The target is a Phage-Barnase-EndoU-ColicinE5/D-RelE like nuclease 3 domain-containing protein from the Microgenomates group.

Target sequence, possibly a single domain: MHLLKGAAKDFFKKNKYVYSPTFRKEKIFLNSKGINHLFYKGSRSGRNLKEVQTRIKLLPRAITLLKLMPIAQEEDFYIQDKVKYKFWAFEGVVKGKKIKVIVRQIGNGNKHFWSVIPSWRKNRFGIVNSRKKLSKT

Starting nanobody, numbered sequentially along the chain: QVQLVESGGGLVQPGRSLRLSCAASGYPFRFLELAWYRQAPGKQRELVASIFHAGITDYADSVKGRFTISRDNGKNTVYLQMNSLKPEDTAVYYCNVEGSKYWGQGTQVTVSS

The predicted pose of the binder on its target:
Amino acid sequence: MHLLKGAAKDFFKKNKYVYSPTFRKEKIFLNSKGINHLFYKGSRSGRNLKEVQTRIKLLPRAITLLKLMPIAQEEDFYIQDKVKYKFWAFEGVVKGKKIKVIVRQIGNGNKHFWSVIPSWRKNRFGIVNSRKKLSKT
Amino acid sequence: QVQLVESGGGLVQPGRSLRLSCAASGYPFRFLELAWYRQAPGKQRELVASIFHAGITDYADSVKGRFTISRDNGKNTVYLQMNSLKPEDTAVYYCNVEGSKYWGQGTQVTVSS
């Protein structure tokens, strides 16, 4: 786990922010909130090692997806203690892997990377991240 | 305003089952990881199970194979099916939505002869 934290910090140091066409000229920050979410599920409950490894391996794909996507596919929010927590989801295939990337904004603060997740879809053969591209149907 | 309400706890004999429910209104479930925690007297609160999608779940080793977490996005509800209950499962059980600092009152589960 310690080596994985170092790798994530180094990646965020090298990629402090990214621009997405979805947000025009606004920066999306890769900051401590995004790093902490790679390792923890709130309340200081650590993620398992395999889950952390998978998410860290997907970080370069997450950056690529954000740079390429002209519109978020989903957005929603909740309000807690009069503060709005807004979310955008980007889903696509990058280098043969289907992923979901979530961007978050707290109040009027900066947008930041929140999560990268393999998009799961199992068929009757157990295959995930198959050839599903944006369907015409 | 967001709200978390746990229910379904009780006193049961070892080997029996309970199903816990958590009504989590105001949260956009599809963006958030949902979890069950438990706290026994004098112990720290510990993660029991978490779910992001039907295929992305995690369990504490002590409950694997006995407990199942699930969610119903249409009802804004998360569930914990607890089978083969043991006295060491005795605790207050809490649900939590990732990114929230709120904790509800919890629901007491007591497993005793």

The structures and binding effects described here are a model's predictions, and none has been measured.

Round 1 makes the edit Tyr102Arg in the binder's CDR3, where the tyrosine hydrogen-bonds to the target's Asp81. Predicted binding is essentially unchanged, and the parent sequence stays. The arginine forms a salt bridge with Asp81 and rests against the target's Gln80, apparently trading one polar contact for another of similar worth.

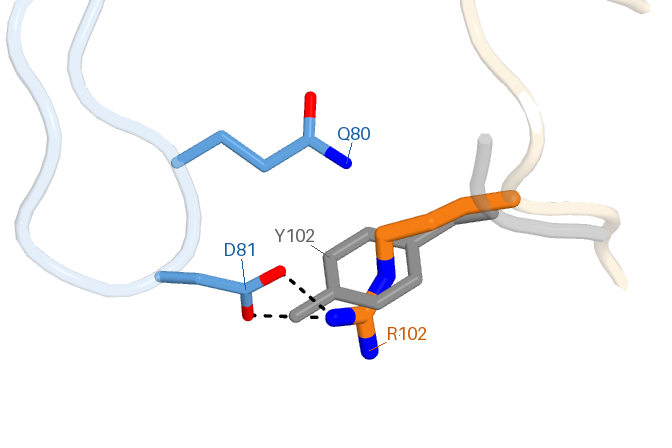
Tyr102Arg beside target Gln80 and Asp81, with the old side chain in gray, the new one in orange and the target in blue. Only one of the repeated predictions is pictured each time, with dashes for its possible hydrogen bonds; the text counts only contacts that most of the models share.

Round 2 replaces the same tyrosine, and its bond to the target's Asp81, with Tyr102Ser. Expected affinity holds level, so the edit is not kept. The serine hydrogen-bonds to the target's Gln80 instead, suggesting that neither a large side chain nor the Asp81 contact is needed here.

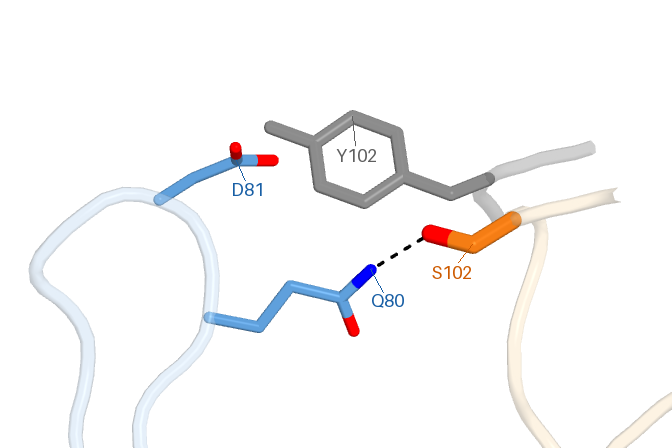
Tyr102Ser with target Gln80 and Asp81.

Round 3 combines Phe52Gly, Ile56Asp and Asp58Asn in CDR2. Phe52 lies against the target's Ile117 and Ile56 against its Trp120, while Asp58 pairs with its Lys41 but sits near its like-charged Glu51. The set is expected to enhance affinity and becomes the parent sequence. The binder shifts: Gly52 has no lasting contact, and its neighbors His53 and Ala54 take over Ile117. Asp56 forms a salt bridge with the target's Arg55, though it too is near Glu51, and Asn58 only grazes the surface. Removing the ring and moving the acid may let the loop settle better, but the edits' shares cannot be separated.

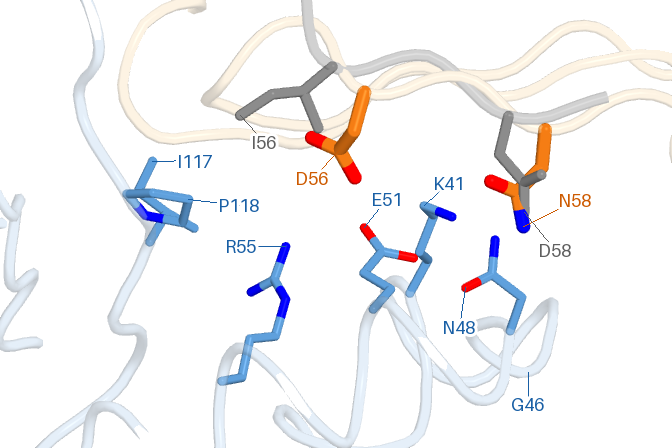
Ile56Asp and Asp58Asn among target Lys41, Glu51, Arg55 and Ile117.

Round 4 brings Arg30Glu in CDR1, Ser50Thr and Ala54Ser in CDR2, and Lys101Thr in CDR3. Arg30 forms salt bridges with the target's Glu74 and Asp76, and Lys101 pairs with its Asp81 and bonds through the backbone to its Gln80. Ser50 brushes the target's Lys41, and Ala54 touches its Ile117. By the model, the variant is far less likely to bind, and it is dropped. No reliable pose emerges. A plausible cause is the loss of positive charges facing target acids, with Glu30 adding repulsion.

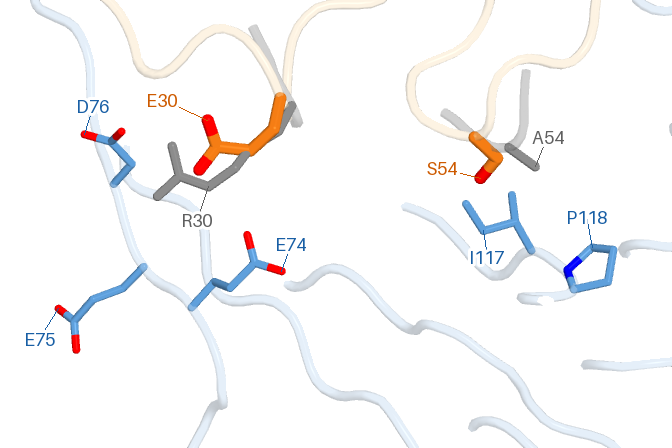
Arg30Glu and Ala54Ser, overlaid on the parent's pose, near target Glu74, Asp76 and Ile117.

Round 5 tries Tyr27Met and Pro28Leu in CDR1 with Gly99Asn in CDR3. Tyr27 lies on the target's Tyr78, Pro28 nestles against its Asp76, Phe77, Tyr78 and Phe87, and the backbone of Gly99 bonds to its Gln80. These edits are predicted to impair binding severely and are discarded. The model cannot place the variant with confidence, perhaps because flexible chains replace the rings that fit this aromatic patch.

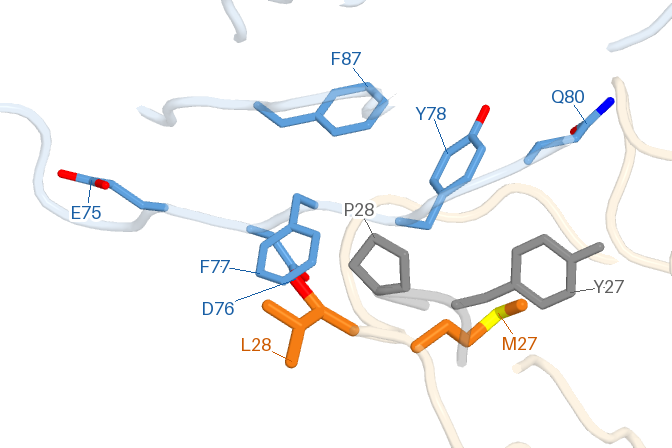
Tyr27Met and Pro28Leu with target Asp76, Phe77, Tyr78, Gln80 and Phe87.

Round 6 changes only that proline, which spans the target's Asp76 to Tyr78 and Phe87, through Pro28Val. The edit is expected to reduce affinity, so the proline stays. Valine keeps the other contacts but misses Phe87, as does the binder's Leu32 now. New contacts with the target's His37 and Trp114 do not make up the difference. Proline's constrained backbone probably helps hold CDR1 against Phe87.

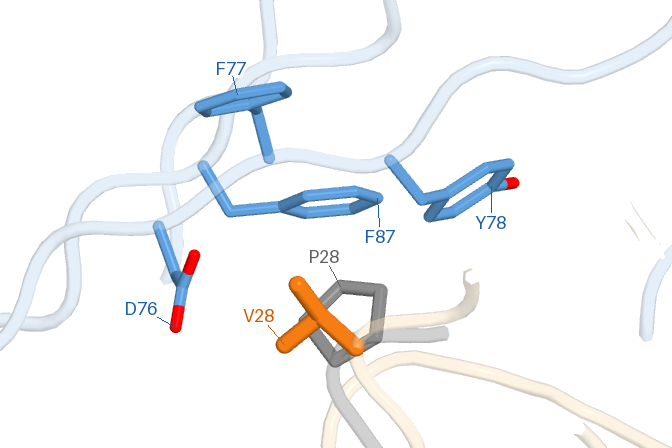
Pro28Val with target Asp76, Phe77, Tyr78 and Phe87.

In round 7 the edits are Tyr27Asn and Leu32Phe in CDR1 and Ser50Leu in CDR2. Tyr27 and Leu32 both contact the target's Tyr78, Leu32 also meets its Phe87, and Ser50 skims its Lys41. Predicted binding falls sharply, and the parent sequence stands. With no dependable pose, one can only infer that losing the ring at 27 and adding bulk at 32 may spoil the fit around Tyr78.

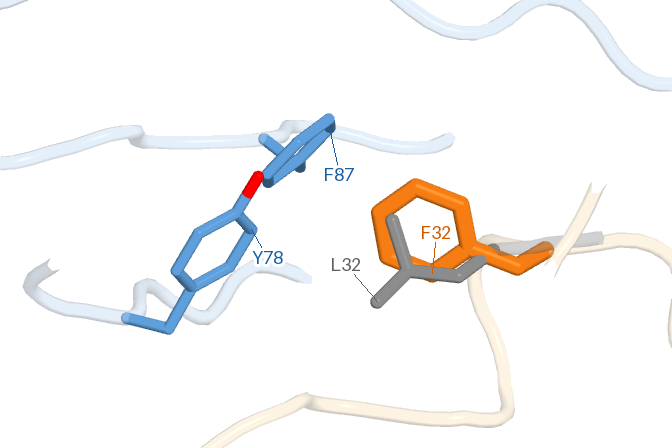
Leu32Phe next to target Tyr78 and Phe87.

Round 8 tests Glu33Trp in CDR1, where the glutamate lies along the target's Lys41 and forms a salt bridge with its Arg47. The variant is less likely to bind, by the model, and is not kept. Tryptophan still touches Lys41 but cannot replace the salt bridge. This basic loop seems to value opposite charge over added surface.

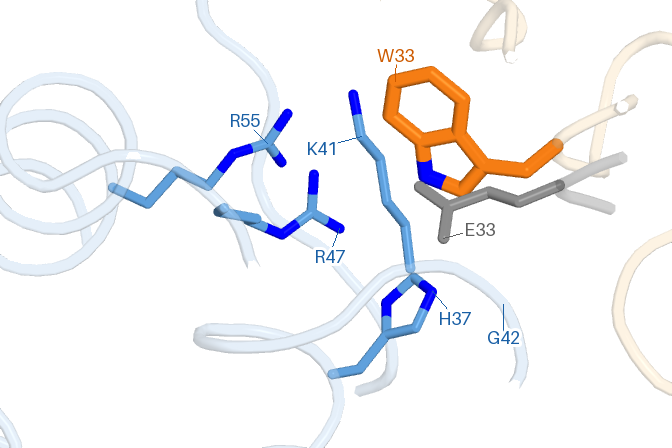
Glu33Trp with target His37, Lys41, Gly42, Arg47 and Arg55.

Round 9 joins Phe31Pro and Leu32Ile in CDR1 with Asp56Thr in CDR2. Phe31 sits among target residues including Phe87, Trp88, Ala89 and Ile102. Leu32 meets the target's Tyr78 and Phe87, and Asp56 pairs with its Arg55 near its Glu51. The combination is expected to reduce affinity greatly and is set aside. It yields no trustworthy pose. Proline would leave much of the phenylalanine's hydrophobic site empty, although the other edits may contribute.

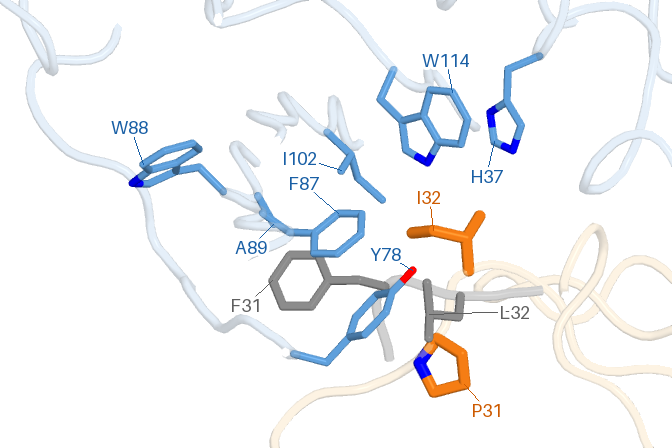
Phe31Pro and Leu32Ile, overlaid on the parent's pose, near target Tyr78, Phe87, Ala89 and Ile102.

Round 10 makes the single edit Tyr27His, at the CDR1 residue resting on the target's Tyr78. It is predicted to impair binding strongly, and tyrosine is retained. Histidine hardly reaches Tyr78, and CDR3 loses hydrogen bonds from Glu98 to the target's His37 and from the Gly99 and Lys101 backbones to its Gln80. The larger, less polar tyrosine ring appears to steady the interface beyond its own contact.

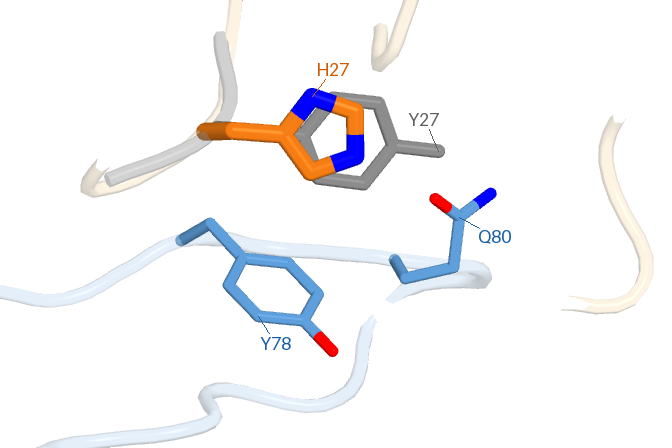
Tyr27His beside target Tyr78 and Gln80.

Round 11 introduces Tyr102Asn in CDR3, where the tyrosine now touches the target's Gln80 and bonds to its Asp81. The model finds this variant more likely to bind, and it becomes the parent sequence. Asn102 only grazes Gln80, but the binder's Tyr27 gains a hydrogen bond to that residue and Glu33 meets the target's His37, while Glu98 and Gly99 lose hydrogen bonds. The benefit may be indirect. The contacts do not explain why asparagine helps when serine, in an earlier parent, did not.

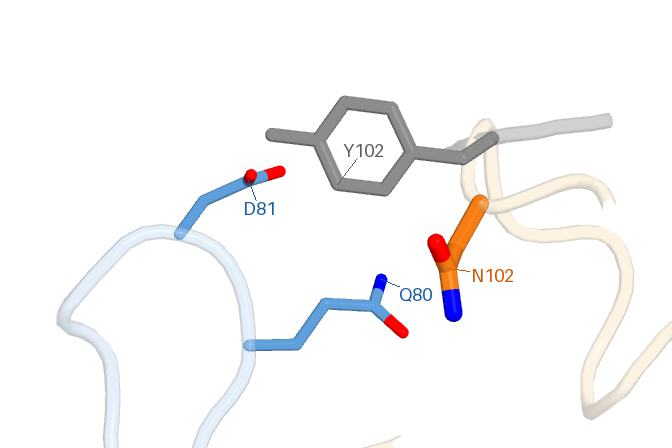
Tyr102Asn with target Gln80 and Asp81.

Round 12 turns to CDR2 with His53Asn. The histidine contacts the target's Ile102 and Ile117 and hydrogen-bonds to its Ser115. Affinity is expected to stay about the same, and the edit is not adopted. Asparagine keeps Ser115 and Ile117, gives up Ile102 and adds a hydrogen bond to the target's Arg55. With other contacts shuffling nearby, gains and losses seem to cancel.

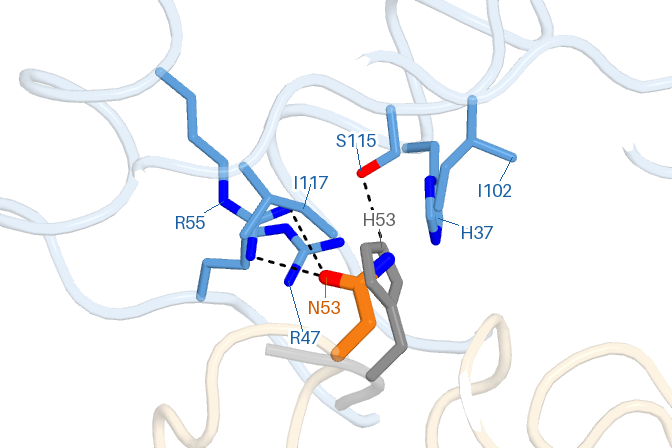
His53Asn among target Arg55, Ile102, Ser115 and Ile117.

Round 13 groups His53Asn with Leu34Pro in CDR1, Ala54Asp in CDR2 and Gly99Ser in CDR3. His53 has the contacts just described, Leu34 has no stable partner, Ala54 touches the target's Ile117, and Gly99 skims its Gly42 and Ser43. Together they are predicted to improve binding, and all pass into the parent sequence. Asn53 bonds to the target's Arg55 and Ser115. Asp54 stays on Ile117 and takes over the Arg55 salt bridge from Asp56, along with its closeness to the target's acidic Glu51. Ser99 hydrogen-bonds to the backbone of Gly42 and Ser43 and touches the target's Arg44, while Pro34 just brushes Ser43. Since His53Asn alone was neutral, the gain probably involves the other edits, perhaps through these added polar contacts.

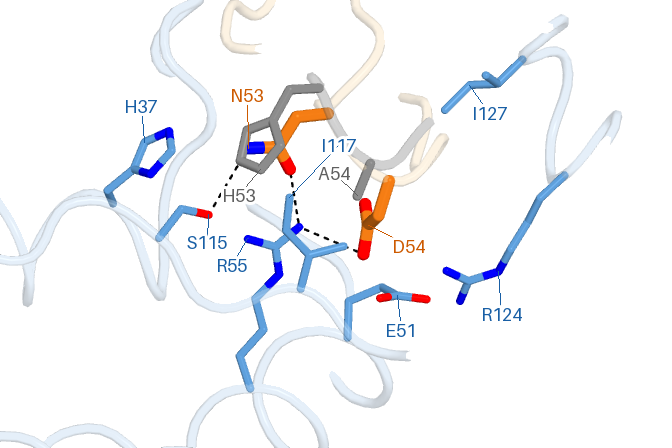
His53Asn and Ala54Asp with target Glu51, Arg55, Ser115 and Ile117.

Round 14 applies Pro28Ile and Phe31Arg in CDR1 with Ser50Gly and Asp54Glu in CDR2. Pro28 and Phe31 flank the target's Asp76 and Phe87, Ser50 now bonds to its Ser45, and Asp54 pairs with its Arg55 beside its Ile117. A large drop in affinity is expected, so nothing carries forward. The model finds no convincing pose. Putting a charge into the hydrophobic site of Phe31 while removing the proline is a likely cause.

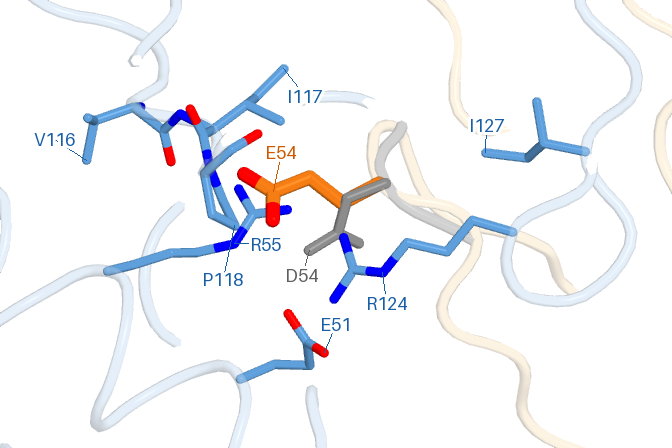
Asp54Glu, overlaid on the parent's pose, near target Glu51, Arg55 and Ile117.

Round 15 comprises Glu33Trp in CDR1 and Gly52Leu and Asn58Met in CDR2. Glu33 now bonds to the target's His37 and Gly42 backbone as well as pairing with its Arg47. Gly52 lies just within reach of the target's Lys41 and Arg47, and Asn58 bonds to Lys41 and the target's Gly46 backbone. By the model, binding becomes much less likely, and the parent sequence is unchanged. The pose is unresolved. Glu33Trp was already unfavorable alone, and more hydrophobic bulk probably suits this polar loop poorly.

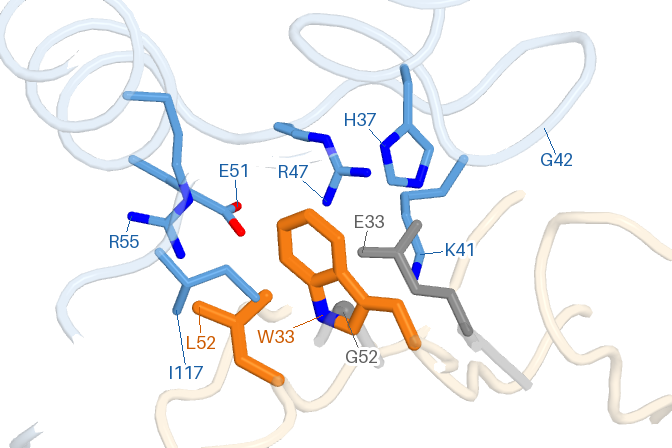
Glu33Trp and Gly52Leu with target His37, Lys41, Gly42 and Arg47.

Round 16 makes Phe31Val and Pro34Ala in CDR1, Gly55Arg in CDR2 and Glu98Tyr in CDR3. Phe31 contacts the target's Asp76, Phe87, Ala89 and Ile102. The others touch only lightly: Pro34 at the target's Ser43, Gly55 at its Ile127, and Glu98 at its Gly42, Tyr78 and Trp114. The edits are predicted to impair binding heavily and are left behind. No firm pose is obtained. Valine may be too small for the Phe31 site, though no edit is isolated.

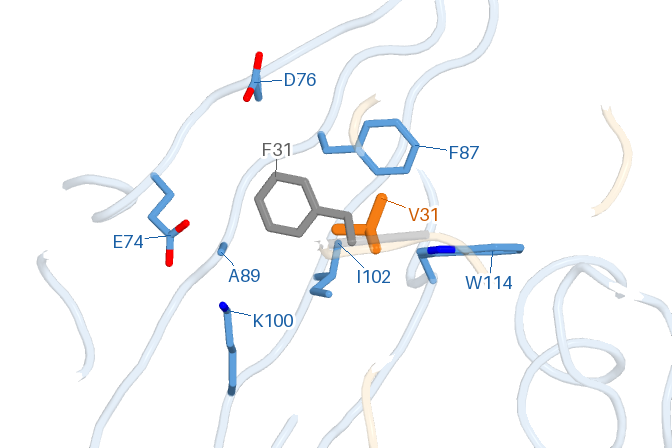
Phe31Val, overlaid on the parent's pose, near target Asp76, Phe87, Ala89 and Ile102.

Round 17 tests Pro28Trp and Phe31Trp in CDR1 with Asn53Glu in CDR2. Pro28 and Phe31 cover the patch around the target's Phe87, and Asn53 bonds to its Arg55 and Ser115. The variant is expected to reduce affinity substantially and is not kept. Trp31 retains the phenylalanine's contacts, and Glu53 gains salt bridges with the target's Arg47 and Arg55. However, Trp28 reaches only the target's Tyr78, the binder's Tyr27 loses Tyr78 and Gln80, and Leu32 loses Phe87. The added bulk seems to displace CDR1, at a cost that the salt bridges and new contacts from the binder's N-terminus do not cover.

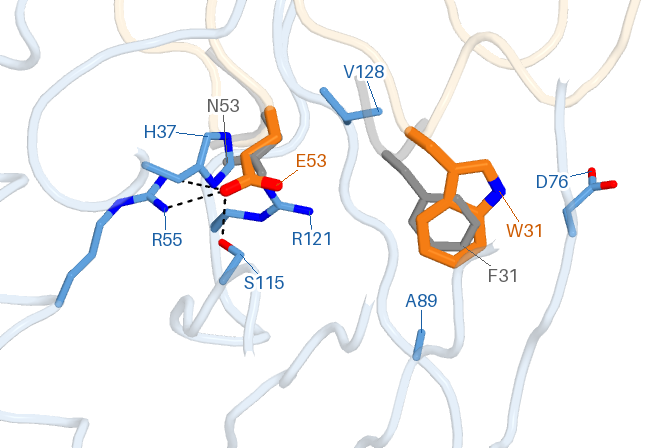
Phe31Trp and Asn53Glu with target Arg55, Asp76, Ala89 and Ser115.

The best design is the parent sequence from round 13, carrying Leu34Pro, Phe52Gly, His53Asn, Ala54Asp, Ile56Asp, Asp58Asn, Gly99Ser and Tyr102Asn. By the model, it is far more likely to bind than the starting nanobody, and its interface is confidently placed.

Final sequence: QVQLVESGGGLVQPGRSLRLSCAASGYPFRFLEPAWYRQAPGKQRELVASIGNDGDTNYADSVKGRFTISRDNGKNTVYLQMNSLKPEDTAVYYCNVESSKNWGQGTQVTVSS

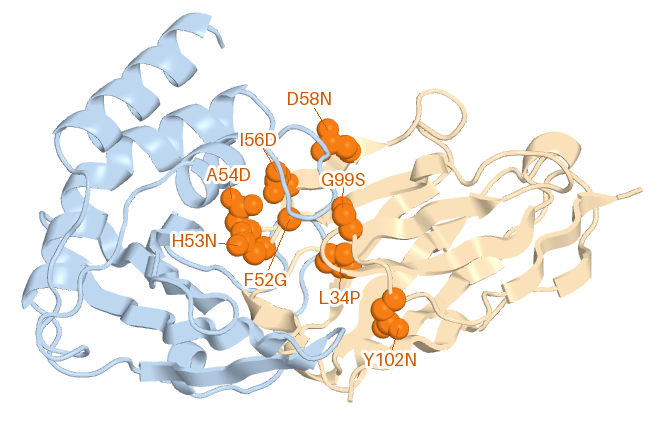
The final complex, with the target in pale blue, the binder in pale orange and side chains that differ from the start as orange spheres.

The predictions favor a binder whose CDR1 fits closely over the target's Tyr78, Phe87, Ala89 and Ile102. That means tyrosine at 27 and proline at 28, each supported by a single edit, and probably phenylalanine at 31 and leucine at 32, which were changed only in groups. Arg30 complements the target's Glu74 and Asp76 beside this patch.

Against the target's basic Lys41, Arg47 and Arg55, the favored side chains are acidic or small and polar: Glu33, Asp54 and Asp56 for salt bridges, and Asn53 and Asn58 for hydrogen bonds, with glycine at 52 leaving room. Ser50 and Ser99 bond to the same target loop that carries Lys41, and position 102 tolerates varied side chains, with asparagine predicted to help. The changes to avoid are reshaping the CDR1 rings, swapping Glu33 for hydrophobic bulk and, on less direct evidence, placing an acid opposite the target's Glu74 and Asp76.